The target is an amine oxidase domain-containing protein from Actinomycetes.

Target sequence: MDARLLRAAYAEPRLRQLFPWVGMGELHFSRCTEPRWTWDLPFIAPMLGGGFCVGGPSRSQSVGPAPTAEAAIAMVLERLPPGCGRAFVGTPEELAEKEQSE

Starting nanobody binder, numbered sequentially along the chain: EVQLVESGGGVVQPGGSLRLSCAASGFTSGDGIMYWYRQAAGIERELIARIFANGIAYYVDSVKGRFTISRDNSENTMYLQMNSLRAEDTGLYYCAKTEDSEDGYEPEVIWGQGTLVTVSS

Computed backbone of the complex, before any changes:
């Protein structure tokens, strides 16, 4: 994974609270720590040759290109849900149960 | 049964063209992200292009300007048009697609069997 992207994501407190995972060359952010991680937040794919694409939160949607890691991270931050806090220590099923009881 | 079937590989001279197809069947939905990977002998499989359901595509630099990925969602088929082929493009070409995860979980990724492309003079 692109080190500039990882550093830019780590610089953001809201993203540091989430659990990062990588699949198919894409950096995703999970709201829980255990597989099968959530895929309901925006994600970033580095493009070789510099630049990035931002997708999600729907798996079928492209948000658009970004020329830098910082720009891509800003696009993700703009689209995070307001209740998106520290990743839950557990599975996505356990997270869903917790969210329903609240 | 969920599957991907690649076709269109073959032997071609440097500078030539090939068009690969990837037919998807059995997926829960047609809107997953689709990918082309290639694998040369003795090397790990590498991503070369991805395409979102809305048709927006991204490429690695080594193929940008030479290869074009497209998809036809009504036919559940993805294509890779390969132009200006070089010897280093030789390899086994795989398509991949995310299985629709409407539940918001990390999707399963389904792989095809591969189609061989040989570029030789």
């Amino acid at each position: 994974m692109d080190a500039r992207l990882l550093r830019a994501a780590y610089a953001e407190p809201r993203l540091r609270q989430l659990f990062p995972w990588v699949g198919m060359g894409e950096l995703h952010f999970s709201r829980c720590t255990e597989p099968r991680w959530t895929w309901d937040l925006p994600f970033i794919a580095p493009m070789l040759g510099g630049g990035f694409c931002v997708g999600g939160p729907s798996r079928s949607q492209s948000v658009g290109p970004a020329p830098t890691a910082e720009a891509a991270i800003a696009m993700v931050l703009e689209r995070l849900p307001p209740g998106c806090g520290r990743a839950f220590v557990g599975t996505p099923e356990e997270l869903a149960e917790k969210e329903q009881s609240e | 049964e969920v599957q991907l079937v690649e076709s269109g590989g073959g032997v071609v001279q440097p500078g030539g063209s090939l068009r690969l197809s990837c037919a998807a069947s059995g997926f829960t939905s047609g809107d997953g992200i689709m990918y082309w990977y290639r694998q040369a002998a003795g090397i790990e499989r590498e991503l070369i292009a991805r395409i979102f359901a809305n048709g927006i595509a991204y490429y690695v630099d080594s193929v940008k300007g030479r290869f074009t990925i497209s998809r036809d969602n009504s036919e559940n088929t993805m294509y890779l048009q390969m132009n200006s082929l070089r010897a280093e493009d030789t390899g086994l070409y795989y398509c991949a697609k995310t299985e629709d995860s409407e539940d918001g979980y990390e999707p399963e990724v389904i792989w095809g069997q591969g189609t061989l492309v040989t570029v030789s003079s």

All structures and changes in binding described here are computed, not measured.

## Trial 1: D31S/F52D/I56Q/D100Q

In the starting binder, Asp31 touches target Ser60, Phe52 lies against target Phe43, Gln61 and Ser62, Ile56 meets target Ser62, and Asp100 forms a salt bridge with target Arg59. Predicted affinity for the D31S/F52D/I56Q/D100Q variant goes down, so the starting design remains the running best. No reliable pose emerges, but placing a carboxylate beside the target's hydrophobic Phe43 is one plausible cost.

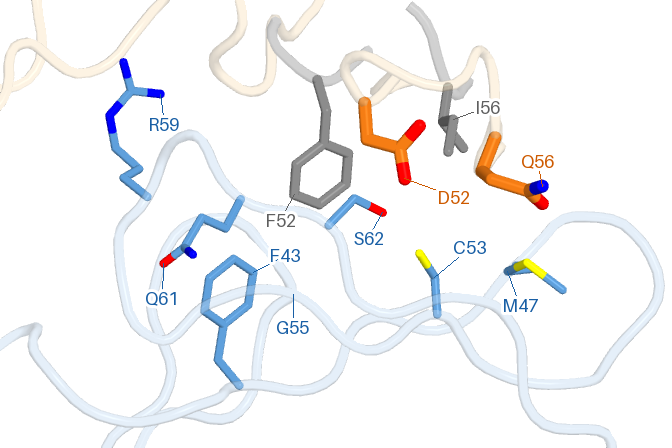
F52D and I56Q near target Phe43, Gln61 and Ser62, with old side chains gray, new ones orange and target residues blue. The close-ups each come from a single predicted structure, whose polar contacts are dashed; the text goes by what most predictions agree on, which may be fewer bonds.

## Trial 2: D31S/Y35L/D100P/P107I

Both aspartates change again, along with binder Tyr35, which touches target Met24 and hydrogen-bonds to target Glu26, and binder Pro107, which rests on target Trp39. The change seems to hurt predicted binding badly. The variant cannot be placed with confidence; losing the tyrosine hydroxyl may contribute.

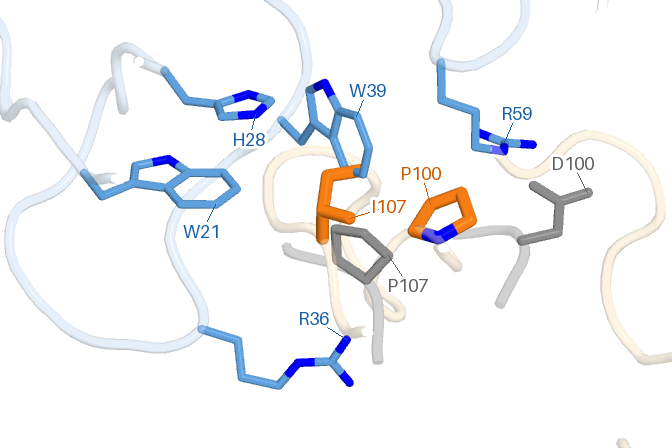
P107I and D100P, overlaid on the earlier pose, near target Trp39 and Arg59.

## Trial 3: Y105R

Binder Tyr105, in CDR3, leans on target Pro92 and Glu93. Compared with the running best, Y105R produces roughly equivalent predicted binding and is not kept. The arginine retains both contacts, reaches target Arg36 and forms a salt bridge with target Glu93. The cost of stripping water from the charges may offset their attraction.

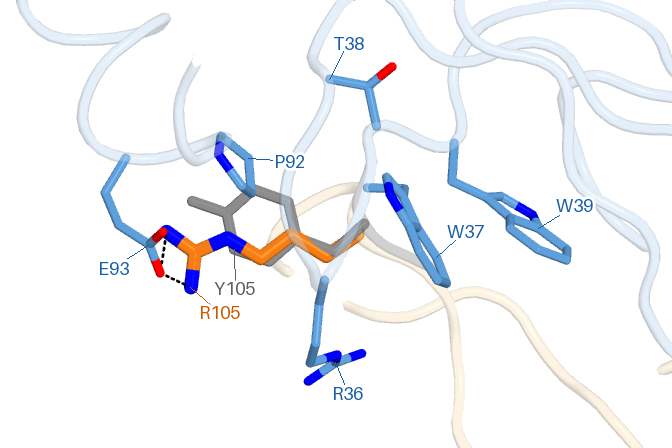
Y105R beside target Arg36, Pro92 and Glu93.

## Trial 4: A53F

Binder Ala53, in CDR2, touches target Ser60. Predicted affinity for the A53F variant goes down. Its pose is uncertain, but a phenyl ring may be too large for this part of the loop.

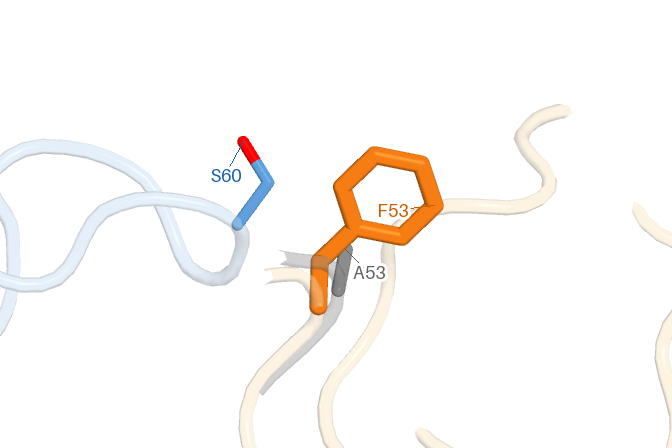
A53F beside target Ser60.

## Trial 5: R50W

Binder Arg50, also in CDR2, pairs with the charge of target Glu26 and hydrogen-bonds to the backbone of target Met24. The R50W change seems to hurt modelled binding. No dependable structure results, though a rigid, bulky indole plausibly fits poorly against this polar stretch.

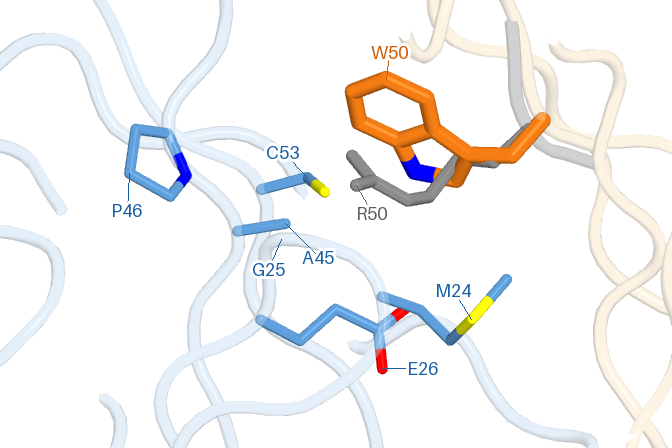
R50W, overlaid on the earlier pose, near target Met24, Glu26 and Pro46.

## Trial 6: F52W

Binder Phe52 contacts target Phe43, Gln61 and Ser62. F52W produces tighter predicted binding and becomes the running best. Trp52 keeps target Phe43 and Ser62, gives up Gln61, and spreads across the target strand at Cys53, Val54 and Gly55. The larger ring probably covers this surface more fully, helped by the absence of a side chain at target Gly55.

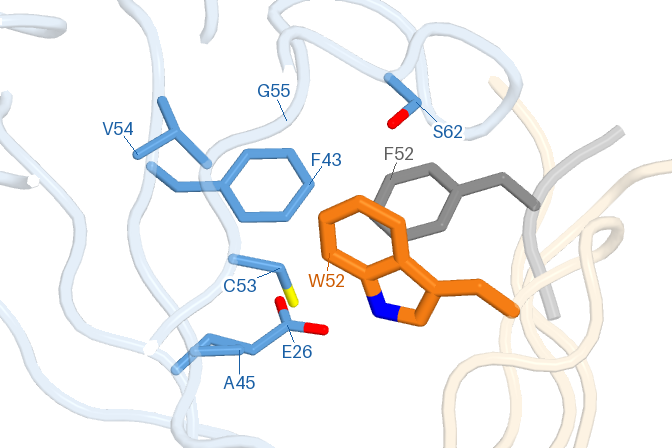
F52W with target Phe43, Cys53, Val54, Gly55 and Ser62.

## Trial 7: W52T/D100Q/E106F/P107W

Besides binder Trp52, the swaps replace Asp100, against target Ser58 and Arg59; Glu106, whose backbone bonds to target Arg36 and Trp37; and Pro107, against target Trp39 and Arg59. Predicted affinity falls sharply. With no trustworthy pose, both the lost ring in CDR2 and crowding in CDR3 remain possible causes.

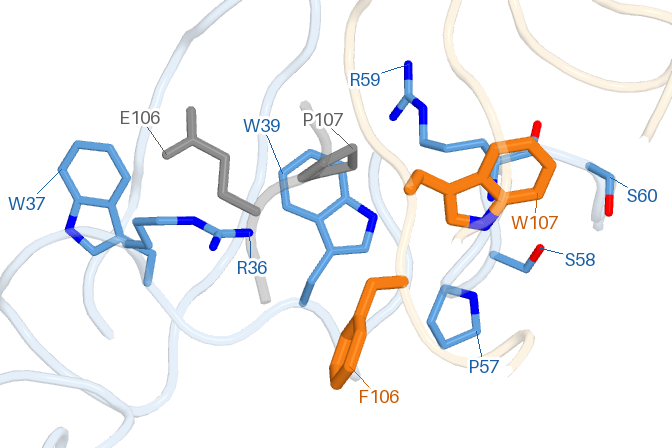
E106F and P107W, overlaid on the earlier pose, near target Arg36, Trp39 and Arg59.

## Trial 8: R50H/W52L/Y58F/P107L

Binder Arg50 now bonds to the target backbone at Met24, Gly25 and Pro46, and binder Tyr58 touches that same proline. Swapping them together with binder Trp52 and Pro107 seems to hurt predicted binding severely. The complex is unresolved, but leucine may be a poor substitute for the broad indole or the compact proline.

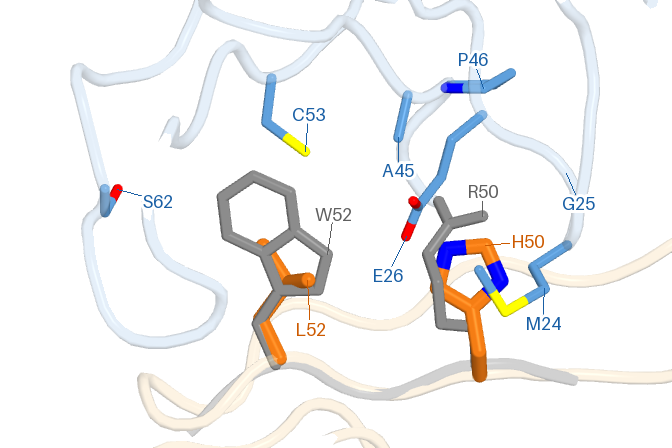
W52L and R50H, overlaid on the earlier pose, near target Glu26, Pro46 and Cys53.

## Trial 9: W52F/Y105R/E106S/V109I

Binder Trp52 returns to phenylalanine, alongside swaps at Tyr105 and Glu106, which both touch target Arg36, and Val109, which touches target Met24. The combination produces looser predicted binding than the running best. No clear pose is available, but undoing the gain of trial 6 could account for the decline.

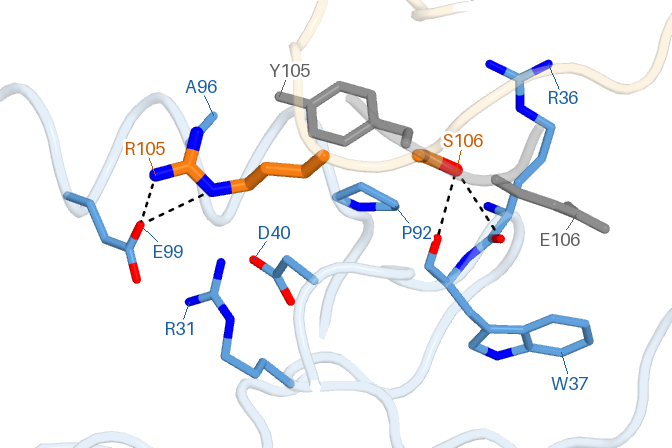
Y105R and E106S near target Arg36, Trp37 and Glu99.

## Trial 10: I56L/S101T/G104K/E106D

In the binder, Ile56 rests on target Met47 and Cys53, Ser101 and Glu106 hydrogen-bond to target Arg36, and Gly104 grazes target Trp39. Predicted affinity for this variant drops steeply. Without a credible pose, the contacts cannot say which swap is responsible.

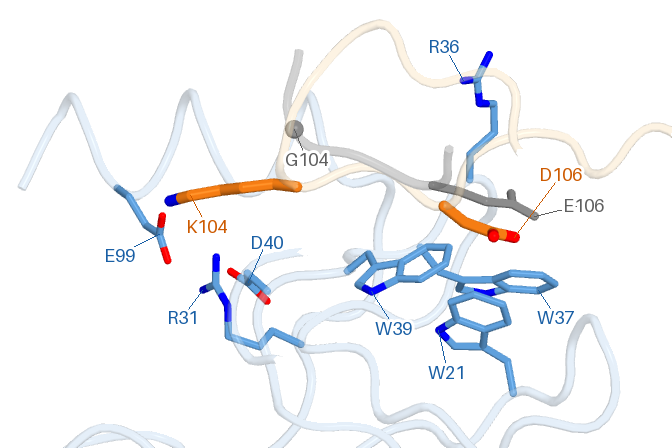
E106D and G104K near target Arg36, Trp37 and Trp39.

## Trial 11: Y35Q

Binder Tyr35, in CDR1, lies against target Met24 and now hydrogen-bonds to both target Glu26 and Arg59. The Y35Q change seems to hurt greatly in the prediction, leaving no settled pose. Glutamine can form hydrogen bonds, but probably lacks the reach and flat surface needed to serve all three partners.

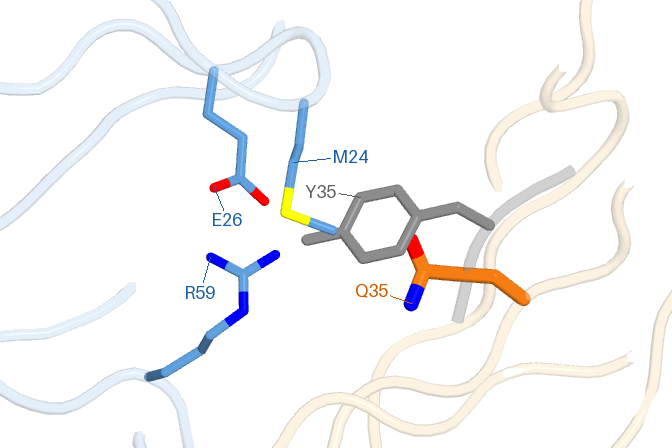
Y35Q among target Met24, Glu26 and Arg59.

## Trial 12: R50H/Y105R/E106S/P107A

In the binder, Arg50 pairs with target Glu26, Tyr105 touches target Arg36, Pro92 and Glu93, Glu106 lies among target Trp21, Arg36, Trp37 and Trp39, and Pro107 meets target Trp39 and Arg59. Together the swaps produce much tighter predicted binding, and all four enter the running best.

His50 touches target Pro46 and bonds to its backbone. Arg105 makes a backbone-to-backbone hydrogen bond with target Trp39 and a salt bridge with target Glu99. Ser106 bonds to the backbone of target Trp37, while Ala107 keeps the proline's partners. Smaller side chains at 106 and 107 may let CDR3 settle along the target loop, although no single swap can take the credit.

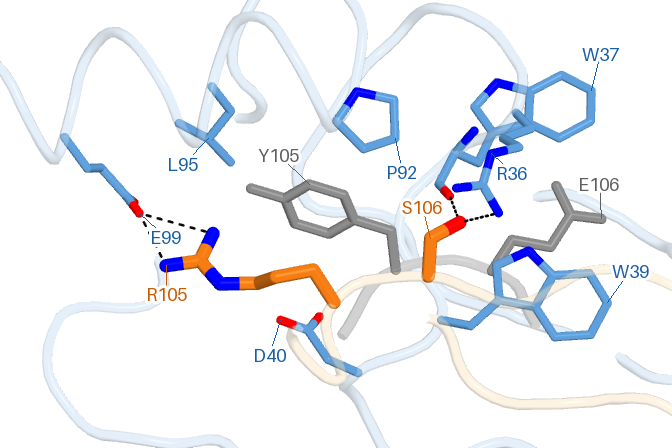
Y105R and E106S near target Trp37, Trp39 and Glu99, with the old binder overlaid on the new pose.

## Trial 13: A53F

Binder Ala53 now has no persistent target contact. Predicted affinity for the A53F variant goes far down, and no convincing pose is found. Direct contacts do not explain this; the ring may distort the loop that positions binder Trp52.

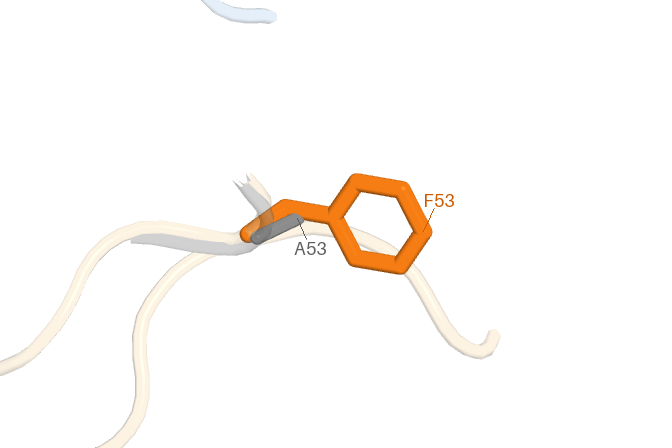
A53F overlaid on the earlier pose, with no target residue close enough to draw.

## Trial 14: H50R/I56G/A57T/E102D

In the binder, His50 touches target Pro46, Ile56 touches target Met47, Ala57 pairs backbones with target Leu48, and Glu102 has no steady partner. The change seems to hurt computed binding badly. Thr57 keeps the backbone bond and Asp102 stays free, but Gly56 loses its contact, and Arg50 bonds to target Gly25 and Pro46 without packing against the proline. Reduced CDR2 packing is a likely contributor.

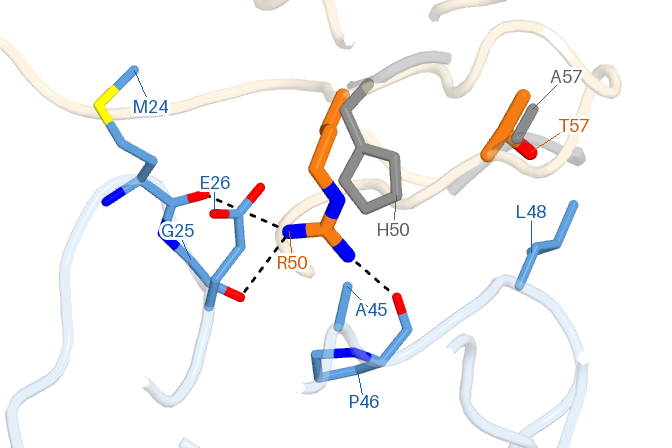
H50R and A57T near target Gly25, Pro46 and Leu48.

## Trial 15: I56L/Y59F/D100E/G104P

Binder Ile56, Tyr59 and Asp100 contact target Met47, Leu48 and Arg59 respectively, while binder Gly104 skims target Asp40. These swaps produce much looser predicted binding than the running best. Leu56 adds target Cys53, but Phe59 scarcely reaches target Leu48, Glu100 shifts to target Ser58 and Ser60, and Pro104 holds no contact. Binder Tyr35 and His50 each lose a hydrogen bond, suggesting that the disturbance spreads across the interface.

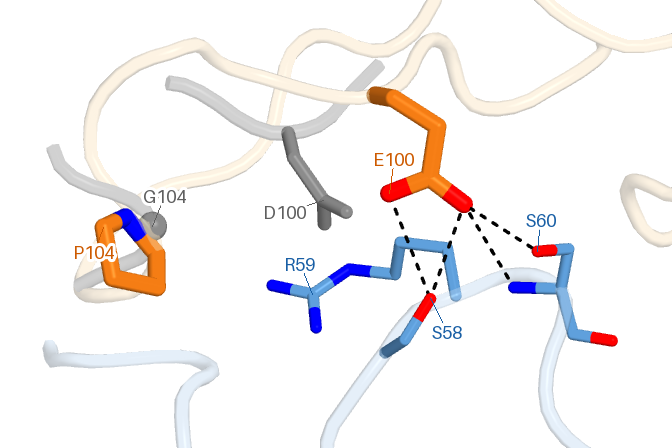
D100E and G104P with target Ser58, Arg59 and Ser60.

## Trial 16: A57R/Y59W/T98A/R105S

Binder Ala57 and Tyr59 both meet target Leu48, Thr98 touches target Trp39 and hydrogen-bonds to target Arg59, and Arg105 engages target Trp39 and Glu99. Predicted affinity goes up, making this variant the running best.

Arg57 keeps its backbone bond and, like Trp59, presses against target Leu48. Ala98 still touches target Arg59, and Ser105 holds the backbone bond to target Trp39 without the salt bridge. Elsewhere, binder Asn54 gains a hydrogen bond to target Ser62, and binder Ile56 reaches target Cys53. A closer CDR2 fit may explain the gain, though the swaps are not separated.

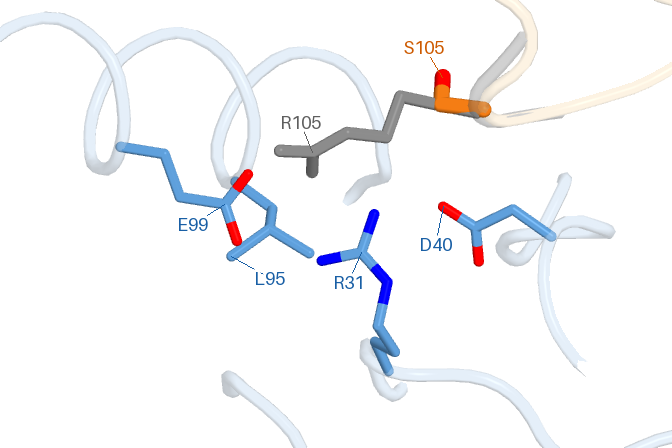
R105S near target Arg31, Asp40 and Glu99.

## Trial 17: W59R

Binder Trp59 rests on target Leu48. The W59R change seems to do little to predicted binding, so tryptophan stays. Arginine touches the same leucine, presumably through its methylene groups, suggesting that a ring is optional here.

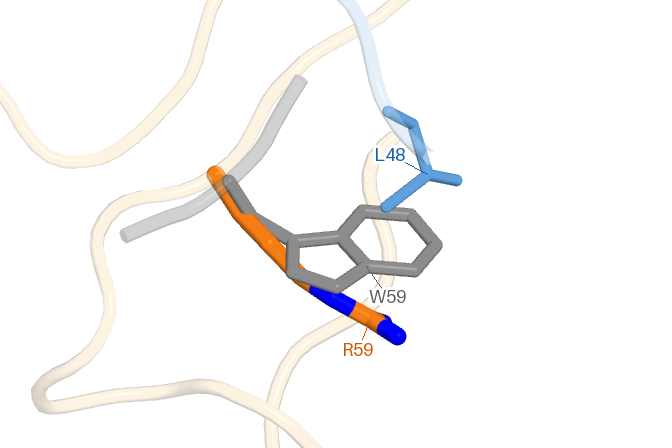
W59R beside target Leu48.

## Trial 18: R57G

Binder Arg57 both packs against target Leu48 and hydrogen-bonds to its backbone. Compared with the running best, R57G produces far looser predicted binding. Gly57 only brushes target Met47 and Leu48, the backbone bond disappears, and binder His50, Asn54 and Ile56 lose contacts. Since alanine and threonine both support that bond, glycine's flexibility is a likelier cause than the missing charge.

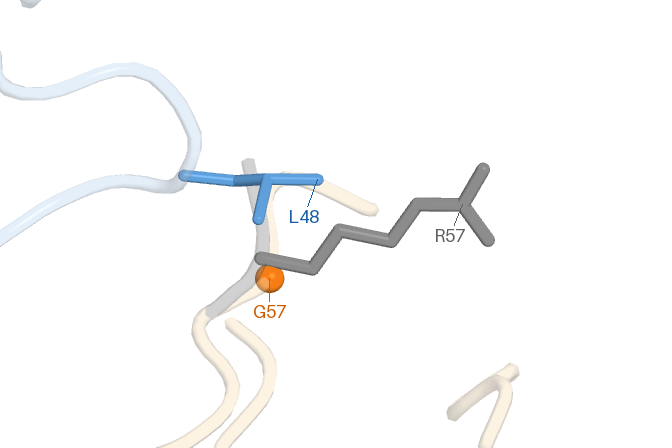
R57G beside target Leu48.

## Trial 19: G104R

Binder Gly104 makes only glancing contact with target Asp40. Predicted affinity for the G104R variant stays about the same, and glycine is retained. The arginine also merely grazes that aspartate, so the opposite charges apparently form no useful pair.

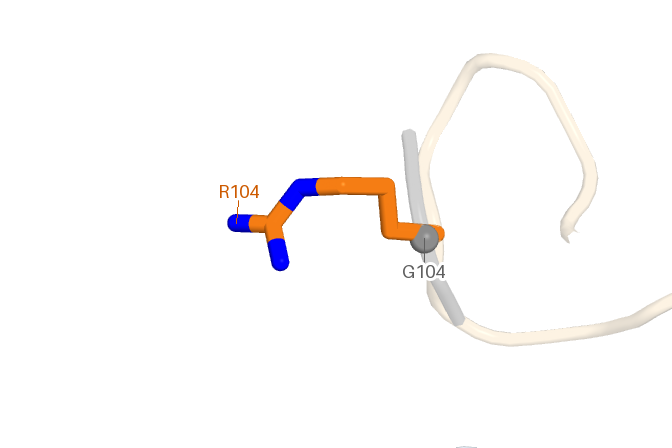
G104R, with no target residue close enough to draw.

## The final design

The overall best carries R50H/F52W/A57R/Y59W/T98A/Y105S/E106S/P107A. It has a confidently modelled interface and is predicted to bind far better than the start.

Final sequence: EVQLVESGGGVVQPGGSLRLSCAASGFTSGDGIMYWYRQAAGIERELIAHIWANGIRYWVDSVKGRFTISRDNSENTMYLQMNSLRAEDTGLYYCAKAEDSEDGSSAEVIWGQGTLVTVSS

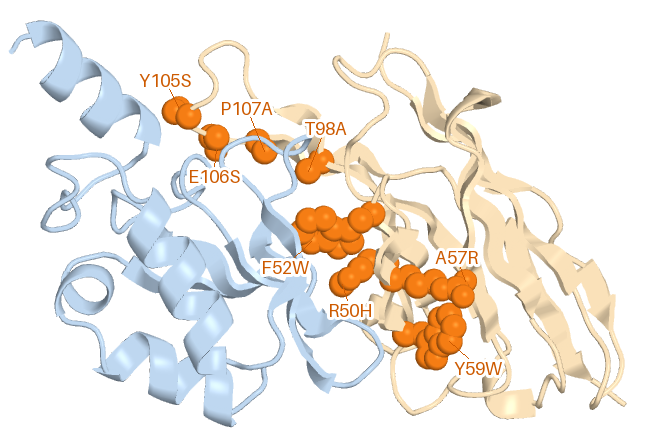
The final complex, with the target pale blue, the binder pale orange and side chains that differ from the start as orange spheres.

The predictions favor two aromatic anchors in the binder: Tyr35, linking target Met24, Glu26 and Arg59, and Trp52, covering target Phe43 and the Cys53 to Gly55 strand. They also favor a CDR2 that follows target Pro46 to Leu48, with His50, a hydrophobic residue at 56 and a backbone hydrogen bond from 57. In CDR3, small residues at 105 to 107 suit the target's Trp37 to Trp39 loop, though this evidence, like that for 50 and 56, comes from combined swaps.

Arginine at binder position 59, 104 or 105 brings no predicted gain alone. The swaps to avoid are glutamine at 35, tryptophan at 50, phenylalanine at 53, glycine at 57 and, probably, anything smaller than tryptophan at 52.